Side-chain substitutions in a minibinder against a DinB-like protein

The target is a bacterial DinB-like domain-containing protein.

Target sequence: MEEQKISFIRTGFLELLKKAEPSVAPAWGKMSFQQMVEHMVLVFKNANGKLKQEIVTPADKLELMRAFMMGPKEFRENTKSPVFPEEPLPLHFPNSLAALAKLETEIAHFFEVYQRDPELLIRNPVFGDLNYEESLTLLYKHTRHHARQFGLIQDTKH

Starting binder sequence: MNLYFILYLIFEFAGSVLDFFDDDDDAREFFYALIERAFGLNPDVKDSKERKYFDRVAKDLLESLK

Here is the predicted structure of the unmutated complex.
């Protein structure tokens, strides 16, 4: 189970993204493919400690949020998805290839920081201070969520 | 850009968290608190377009809880 999460986060997700057409439309929401990749760059920068965050979740609700995060339930499709700010959308990379190169770097750094300090706690704004196992669980759900969003993996159905 | 990131995270799991609340009003109150805290942590967001955008996004989230 943990090996499956690590394999997908470390390499599988990025390989799926590299094979996708940059113009692929999402199955739900309003993100373009590059907007999703740049969003995931920020996700991994938070997870690896480069992007510091404060907690927004009320202290008395963190236990509930942790229970959801660590539970078996996947993230669901959002029926009303936020759009990025009005125009122009603030993309920070000239194309999806450049964004993917940055994502690769941030994914690798996530594993490097925990290899150096396996007991490290890093603050997530929604779920609180996370250890390695918790962060892997969240990242596995989150990367799968966006992979499904763009049709790069499909629900198990047979 | 910090505010956009936080609000995006809130919206990404909103639908999945709804099932944890027995009462839609409690769920709505919870997400409103997250959104207000996110704004409080980002006081430099004063652009009226940006503020109006996030007010609309917050309303859409709360409406989706129905």

All structures and binding outcomes described here are predicted by computation, and none comes from an experiment.

The first variant makes Phe30→Trp + Glu63→Asp in the binder. Phe30, in helix 2, lies against target Thr57, Pro58, Lys61 and Met65, while Glu63, in helix 3, has no lasting partner. Computed binding goes down, and the starting design remains the parent, the design on which further substitutions are made. Trp30 keeps only target Lys61 and Met65, suggesting that the larger ring fits less well, although Asp63, grazing target Lys80, may share the blame.

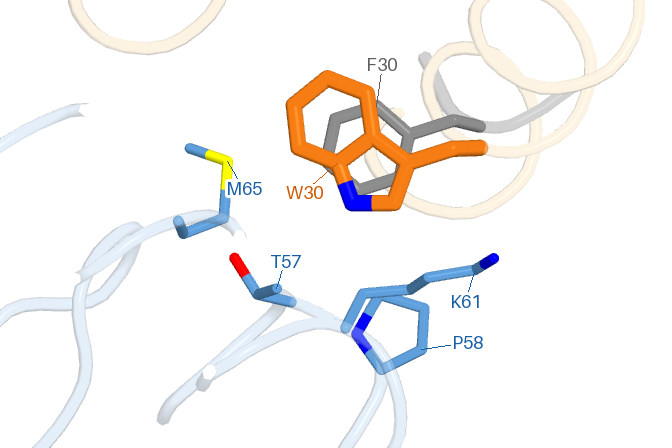
Phe30→Trp is shown with the old side chain in gray, the new one in orange and target Thr57, Pro58, Lys61 and Met65 in blue. Only one of the repeated predictions is pictured each time, with dashes for its possible hydrogen bonds; the text goes by what most predictions agree on, which may be fewer bonds.

Met1→Gln + Phe20→Tyr changes the binder's unengaged first residue and a helix 1 ring resting on target Leu64 and Phe68. The pair is predicted to be advantageous and becomes the parent. Gln1 hydrogen-bonds to target His92, and Tyr20 meets target Leu64 and Lys73. Both add polar groups that may suit the edges of the site, but their contributions cannot be separated.

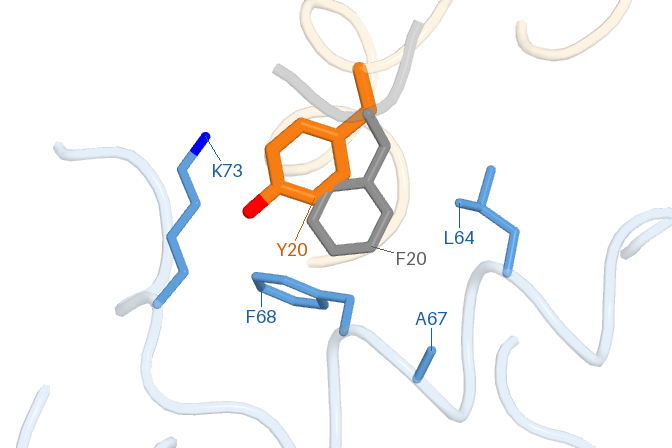
Phe20→Tyr is shown with target Leu64, Ala67, Phe68 and Lys73.

In Ser16→Thr + Tyr53→Phe, the helix 1 serine being replaced touches target Phe68 and Phe75 and bonds to the backbone of Arg76. The helix 3 tyrosine covers target Pro82 to Pro85 and bonds to the backbone of Ser81 and Val83. The variant underperforms in silico. Thr16 keeps its backbone bond but leaves target Phe75, and Phe53 makes no hydrogen bonds, so the missing hydroxyl is a plausible cost.

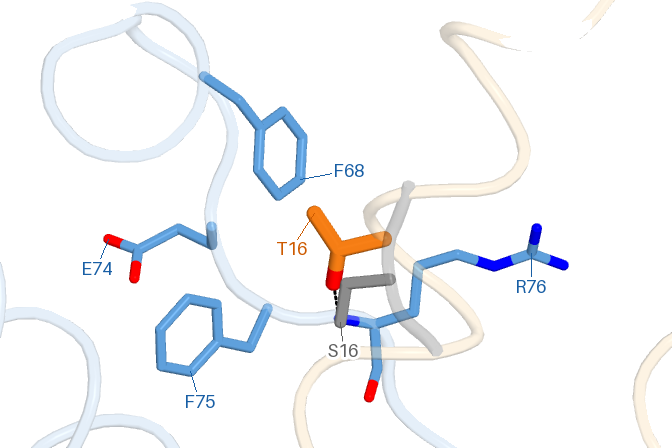
Ser16→Thr is shown with target Phe68, Glu74, Phe75 and Arg76.

Ala38→Phe + Leu41→Lys replaces a helix 2 alanine just reaching target Val56 and a loop leucine against target Glu54. It is predicted to weaken binding greatly. Phe38 settles on that valine and Lys41 forms a salt bridge with the glutamate, but binder Leu9, Tyr20 and Phe21 lose contacts. The local gains may come at the price of displacing helix 1.

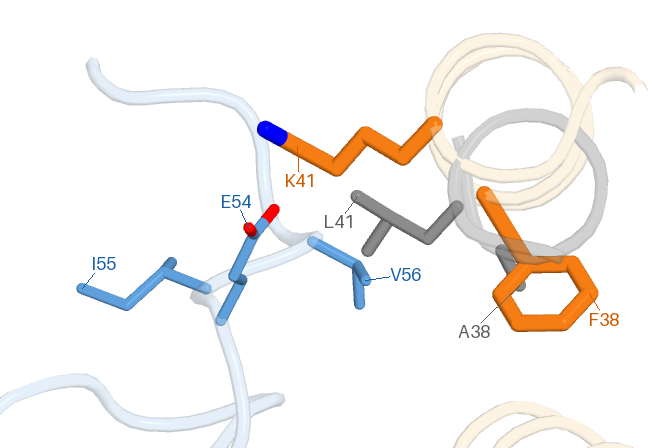
Ala38→Phe + Leu41→Lys is shown with target Glu54, Ile55 and Val56.

Leu41→Met + Asp60→Glu alters the same leucine and a helix 3 aspartate brushing target Lys80. Computed binding falls. Met41 reaches target Val56 as well as Glu54, while Glu60 finds no regular partner. Binder Ile10 loses its hold on target Val56, so the methionine may merely compete for that surface.

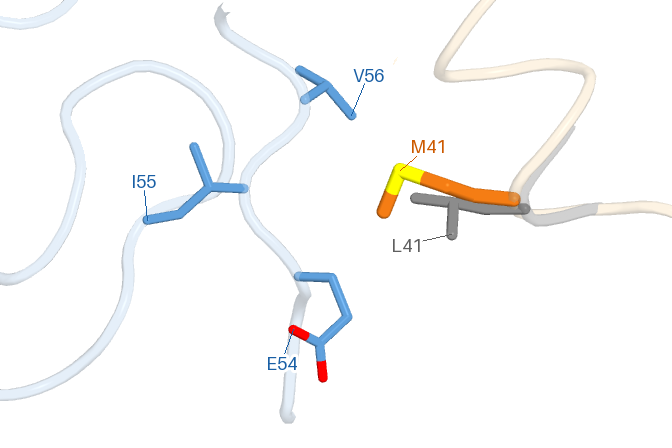
Leu41→Met is shown with target Glu54, Ile55 and Val56.

Ile6→Met + Phe11→Ile changes helix 1 residues that contact target Gln53 and Pro82, respectively. The pair is predicted to be tolerated, with no clear gain, and is not carried forward. Met6 makes only glancing contacts and Ile11 shifts to target Phe84, suggesting some latitude among hydrophobic side chains here.

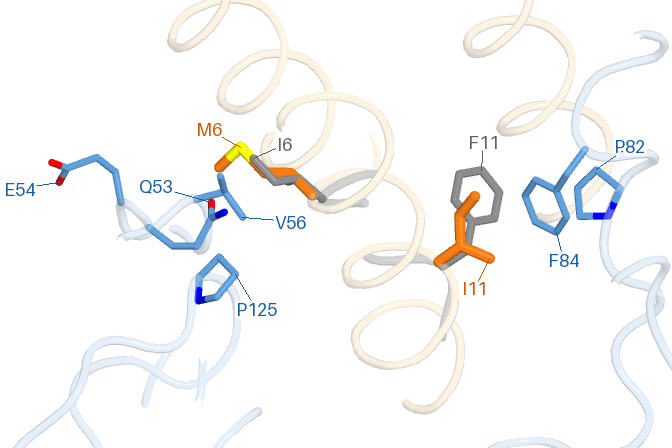
Ile6→Met + Phe11→Ile is shown with target Gln53, Glu54, Val56, Pro82, Phe84 and Pro125.

Gln1→Met + Glu50→Leu replaces the glutamine bonded to target His92 and a helix 3 glutamate near the like charge of target Glu87. The predicted effect is severely damaging. The binder can no longer be placed reliably, so contacts offer no explanation. The starting design docks with Met1, which argues against blaming that residue alone.

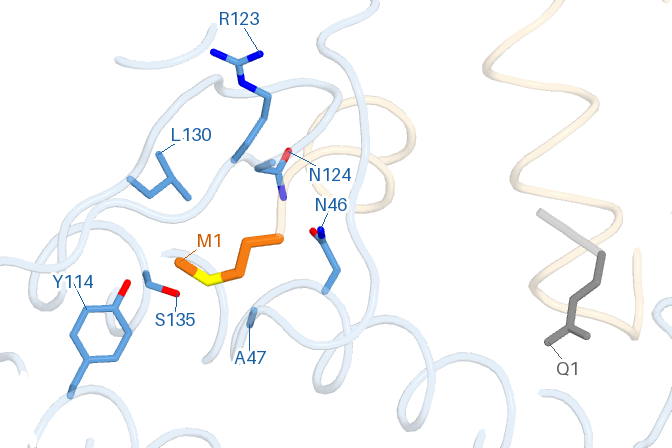
Gln1→Met is shown with the variant overlaid on the parent's pose, among target residues including Asn46, Tyr114 and Arg123.

Gln1→Met + Ile6→Thr combines the same reversion with a change to the isoleucine beside target Gln53. Computed binding goes down sharply, again without a dependable binding geometry. A smaller, more polar residue may deprive helix 1 of hydrophobic surface that Met6 preserves, but this is conjecture.

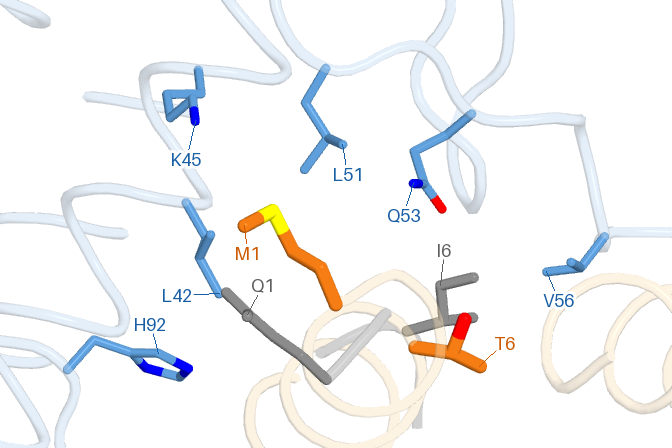
Gln1→Met + Ile6→Thr is shown with target residues including Leu51, Gln53, Val56 and His92.

Gln1→Asn + Phe13→Trp shortens the partner of target His92 and enlarges a helix 1 ring enclosed by target Phe75, Val126, Phe127, Leu138 and His142. This variant underperforms badly in silico, and its placement is too uncertain to yield contacts. Tryptophan may overfill the pocket, though an effect of Asn1 cannot be excluded.

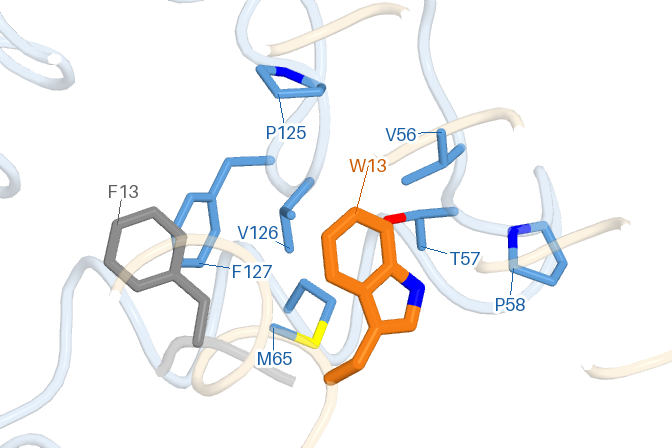
Phe13→Trp is shown with the variant overlaid on the parent's pose, near target residues including Met65, Val126 and Phe127.

Phe11→Asp + Ser64→Gly replaces the ring on target Pro82 and a helix 3 serine skimming target Arg76. The substitutions are predicted to weaken binding. Asp11 hydrogen-bonds to target Asn78, which may not repay the lost hydrophobic cover. Gly64, lightly touching target Lys80, could also loosen its helix.

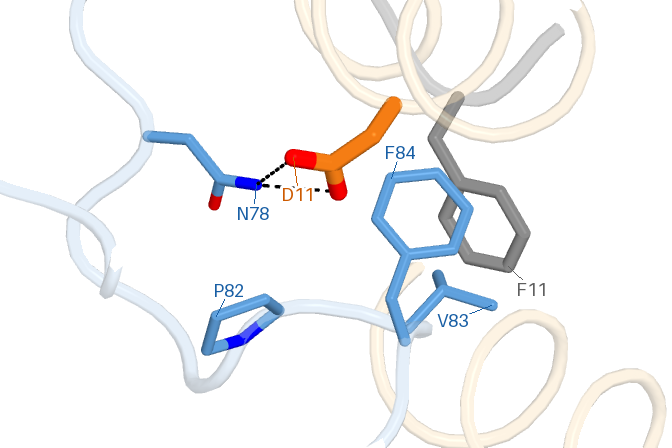
Phe11→Asp is shown with target Asn78, Pro82, Val83 and Phe84.

Ala14→Ile + Arg37→Gln involves a helix 1 alanine marginally in contact with target Met65 and a helix 2 arginine lying on target Val56. Computed binding drops steeply. Gln37 retains the valine, Ile14 has no stable target partner, and binder Tyr8, Ile10 and Tyr20 lose contacts. The bulky, branched isoleucine may disturb how the binder's own helices fit together.

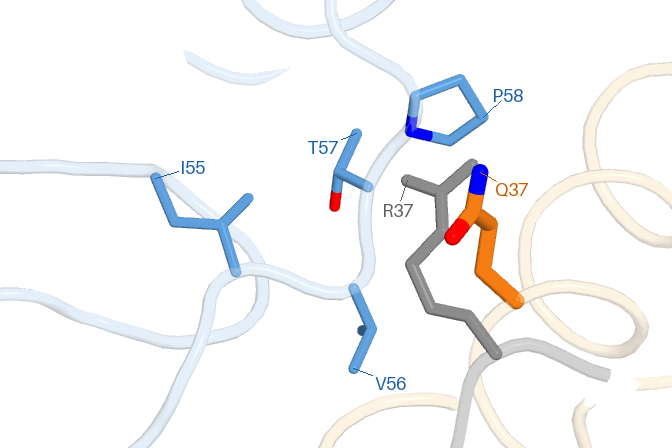
Arg37→Gln is shown with target Ile55, Val56, Thr57 and Pro58.

Phe5→Tyr + Phe30→Val changes a helix 1 ring set among target His39, Leu42, Val43, Asn46 and Leu51, and the helix 2 ring on target Pro58, Lys61 and Met65. The combination is predicted to be very damaging. Tyr5 keeps its neighbours and hydrogen-bonds to target Asn46, whereas Val30 reaches only target Lys61. Valine is probably too small for this patch, although contacts also shift near Tyr5.

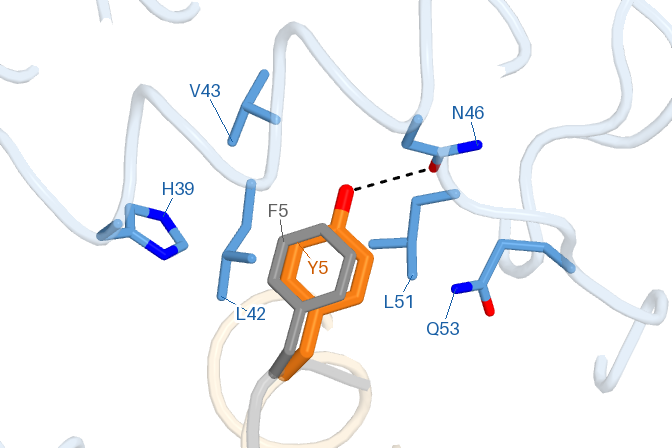
Phe5→Tyr is shown with target His39, Leu42, Val43, Asn46, Leu51 and Gln53.

Ala38→Ser + Phe54→Met alters the alanine near target Val56 and a helix 3 ring against target Pro82 and Phe84. It underperforms the parent in silico. Ser38 sits much as alanine does, but Met54 disengages from the target, making loss of the ring the more evident explanation.

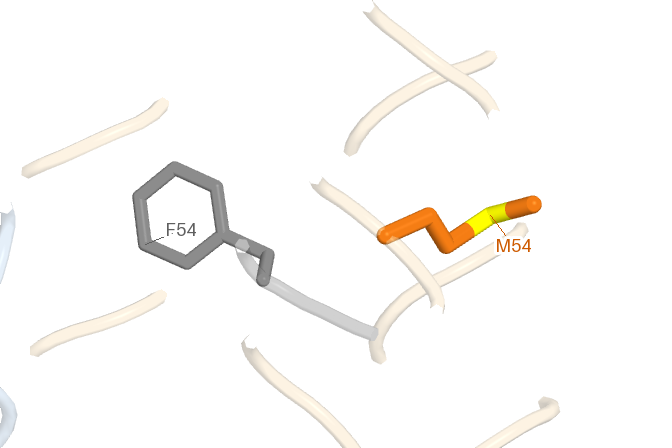
Phe54→Met is shown with the parent overlaid on the variant's pose and no target residue near enough to draw.

Glu12→Tyr + Phe54→Gln replaces that ring together with the helix 1 glutamate that hydrogen-bonds to target His39, His142 and His146. Computed binding goes down. Tyr12 lies against target Met31, His39, His145 and His146 without those bonds, and Gln54 makes no persistent contact. Histidines probably favor a compact carboxylate, but the change at binder position 54 could also account for the decline.

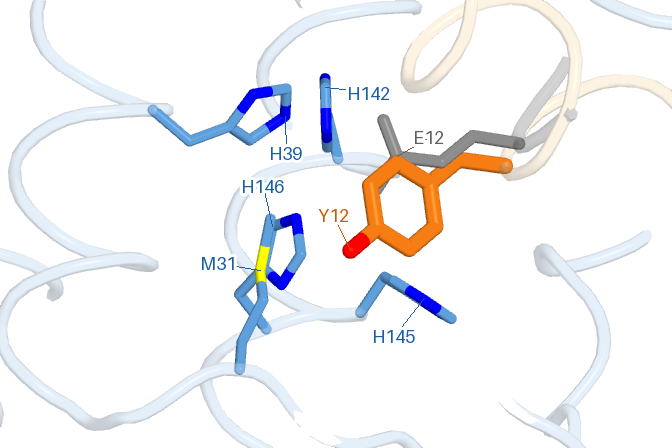
Glu12→Tyr is shown with target Met31, His39, His142, His145 and His146.

Asn2→Tyr + Phe13→Met exchanges a loop asparagine bonded to target Gln53 and the ring in the pocket around target Phe75 and Val126. It is predicted to strengthen binding and becomes the parent, retaining Gln1 and Tyr20. Tyr2 covers target Leu42 and Leu51, and Met13 touches target Met65 and Val126. Binder Tyr4 gains target Phe84 and Pro85, and binder Leu7 gains target Pro82. The benefit may come from new hydrophobic cover, from a flexible methionine letting helix 1 resettle, or from both.

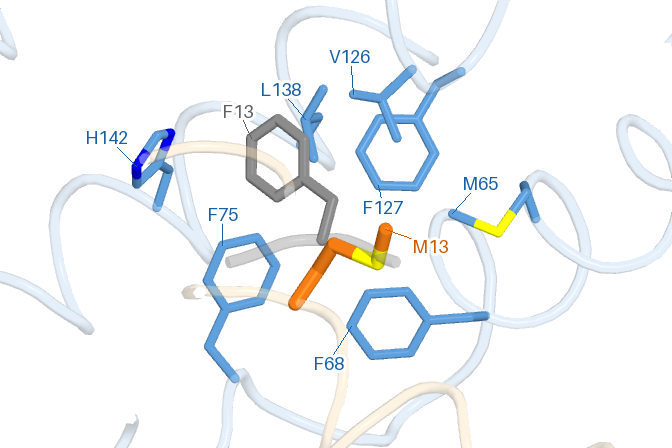
Phe13→Met is shown with target Met65, Phe68, Phe75, Val126, Phe127, Leu138 and His142.

Tyr20→Val + Asp26→Val replaces a ring now spanning target Leu64, Ala67 and Phe68, and a helix 2 aspartate outside the interface. A large fall in computed binding follows. Val20 keeps only target Leu64 and seems too short for the patch. Val26 remains unengaged and may cost helix stability.

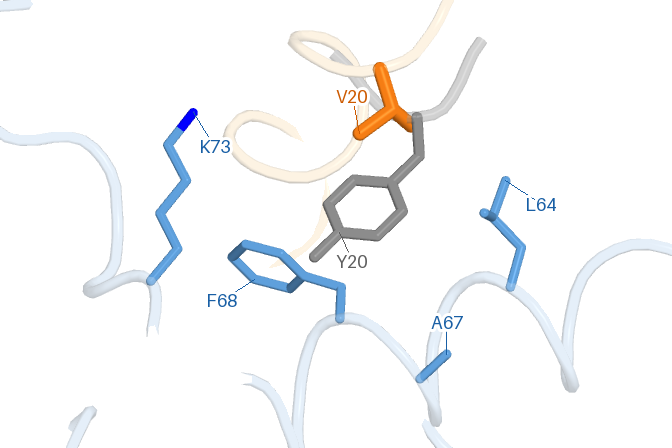
Tyr20→Val is shown with target Leu64, Ala67, Phe68 and Lys73.

Tyr4→Leu + Leu34→Met changes a helix 1 tyrosine on target Phe84, Pro85 and Leu89, and a helix 2 leucine on target Val56 and Thr57. The variant is predicted to weaken binding markedly. Met34 adds target Val126, but Leu4 holds only target Leu89, and binder Leu7 and Tyr8 leave target Pro82. A broad ring may be needed to hold this target loop against the helix.

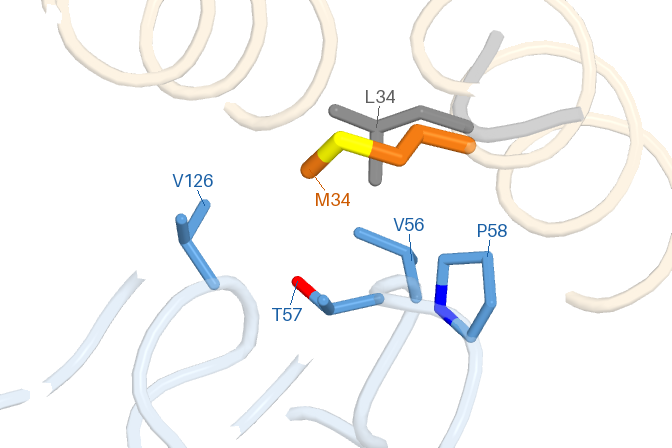
Leu34→Met is shown with target Val56, Thr57, Pro58 and Val126.

In Phe11→Met + Ser16→Asp, the original ring lies along target Lys80 to Pro82, while the serine touches target Phe68 and hydrogen-bonds with Lys73 and the backbone of Glu74 and Arg76. The pair underperforms by a wide margin in silico. Met11 keeps target Lys80 and Pro82, but of the serine's bonds Asp16 preserves only that to target Arg76. Aspartate cannot donate a hydrogen bond as a hydroxyl does, which probably suits this stretch of backbone poorly.

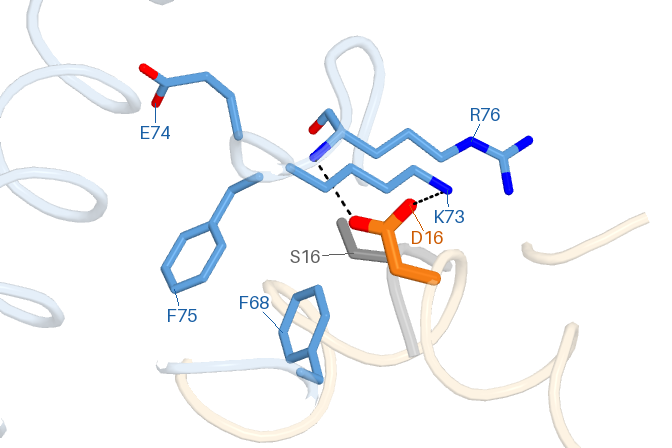
Ser16→Asp is shown with target Phe68, Lys73, Glu74, Phe75 and Arg76.

Gly15→Ala + Arg37→Asn alters a helix 1 glycine whose backbone bonds to target Arg76, and the arginine that touches target Val56 and Pro58 and bonds to the Val56 backbone. Computed binding is essentially unchanged, and the parent is kept. Ala15 trades the hydrogen bond for a side-chain contact with target Arg76, while Asn37 preserves both interactions with target Val56, suggesting that arginine's charge is dispensable.

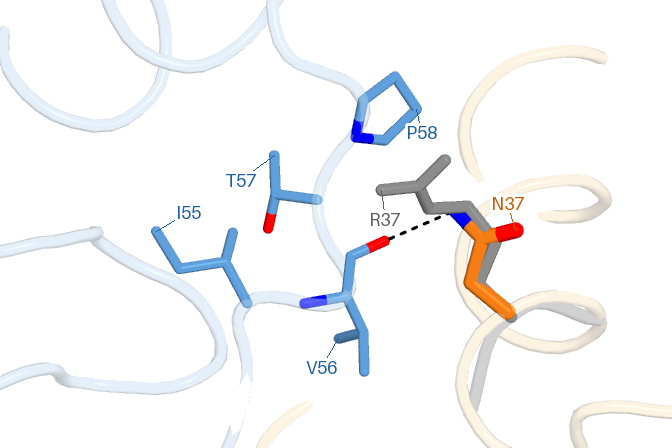
Arg37→Asn is shown with target Ile55, Val56, Thr57 and Pro58.

The best design therefore carries Met1→Gln + Asn2→Tyr + Phe13→Met + Phe20→Tyr. It far outperforms the starting design in silico, and its interface is modelled with confidence.

Final binder sequence: QYLYFILYLIFEMAGSVLDYFDDDDDAREFFYALIERAFGLNPDVKDSKERKYFDRVAKDLLESLK

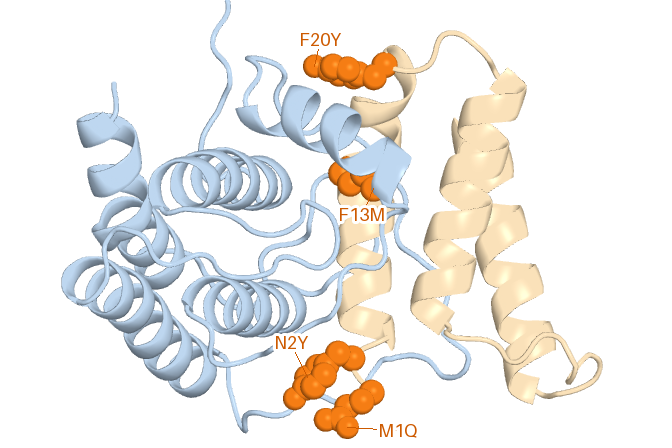
The final complex is shown with the target in pale blue, the binder in pale orange and the side chains that differ from the start as orange spheres.

Because the substitutions come in pairs, preferences at single positions remain inferences. The predictions favor an interface carried by binder helix 1, with Glu12 bonded to the target's histidine cluster and a small hydroxyl at position 16 facing the target backbone around Arg76. Around these polar anchors they favor aromatic binder residues: Phe5 by target Leu42 and Val43, Tyr4, Tyr8 and Tyr53 along the target loop from Pro82 to Pro85, Tyr20 by target Leu64, and Phe30 between target Pro58 and Met65. They also favor binder Gln1, Tyr2 together with a flexible Met13, hydrophobic residues at positions 6 and 11, and retention of Phe54.

The predictions disfavor added bulk at binder positions 13, 14 and 38, shrinking the rings at 4, 20 and 30, tryptophan at 30, and aspartate at 11 or 16. A new hydrogen bond or salt bridge is not expected to be enough when the same variant gives up the close hydrophobic fit around it.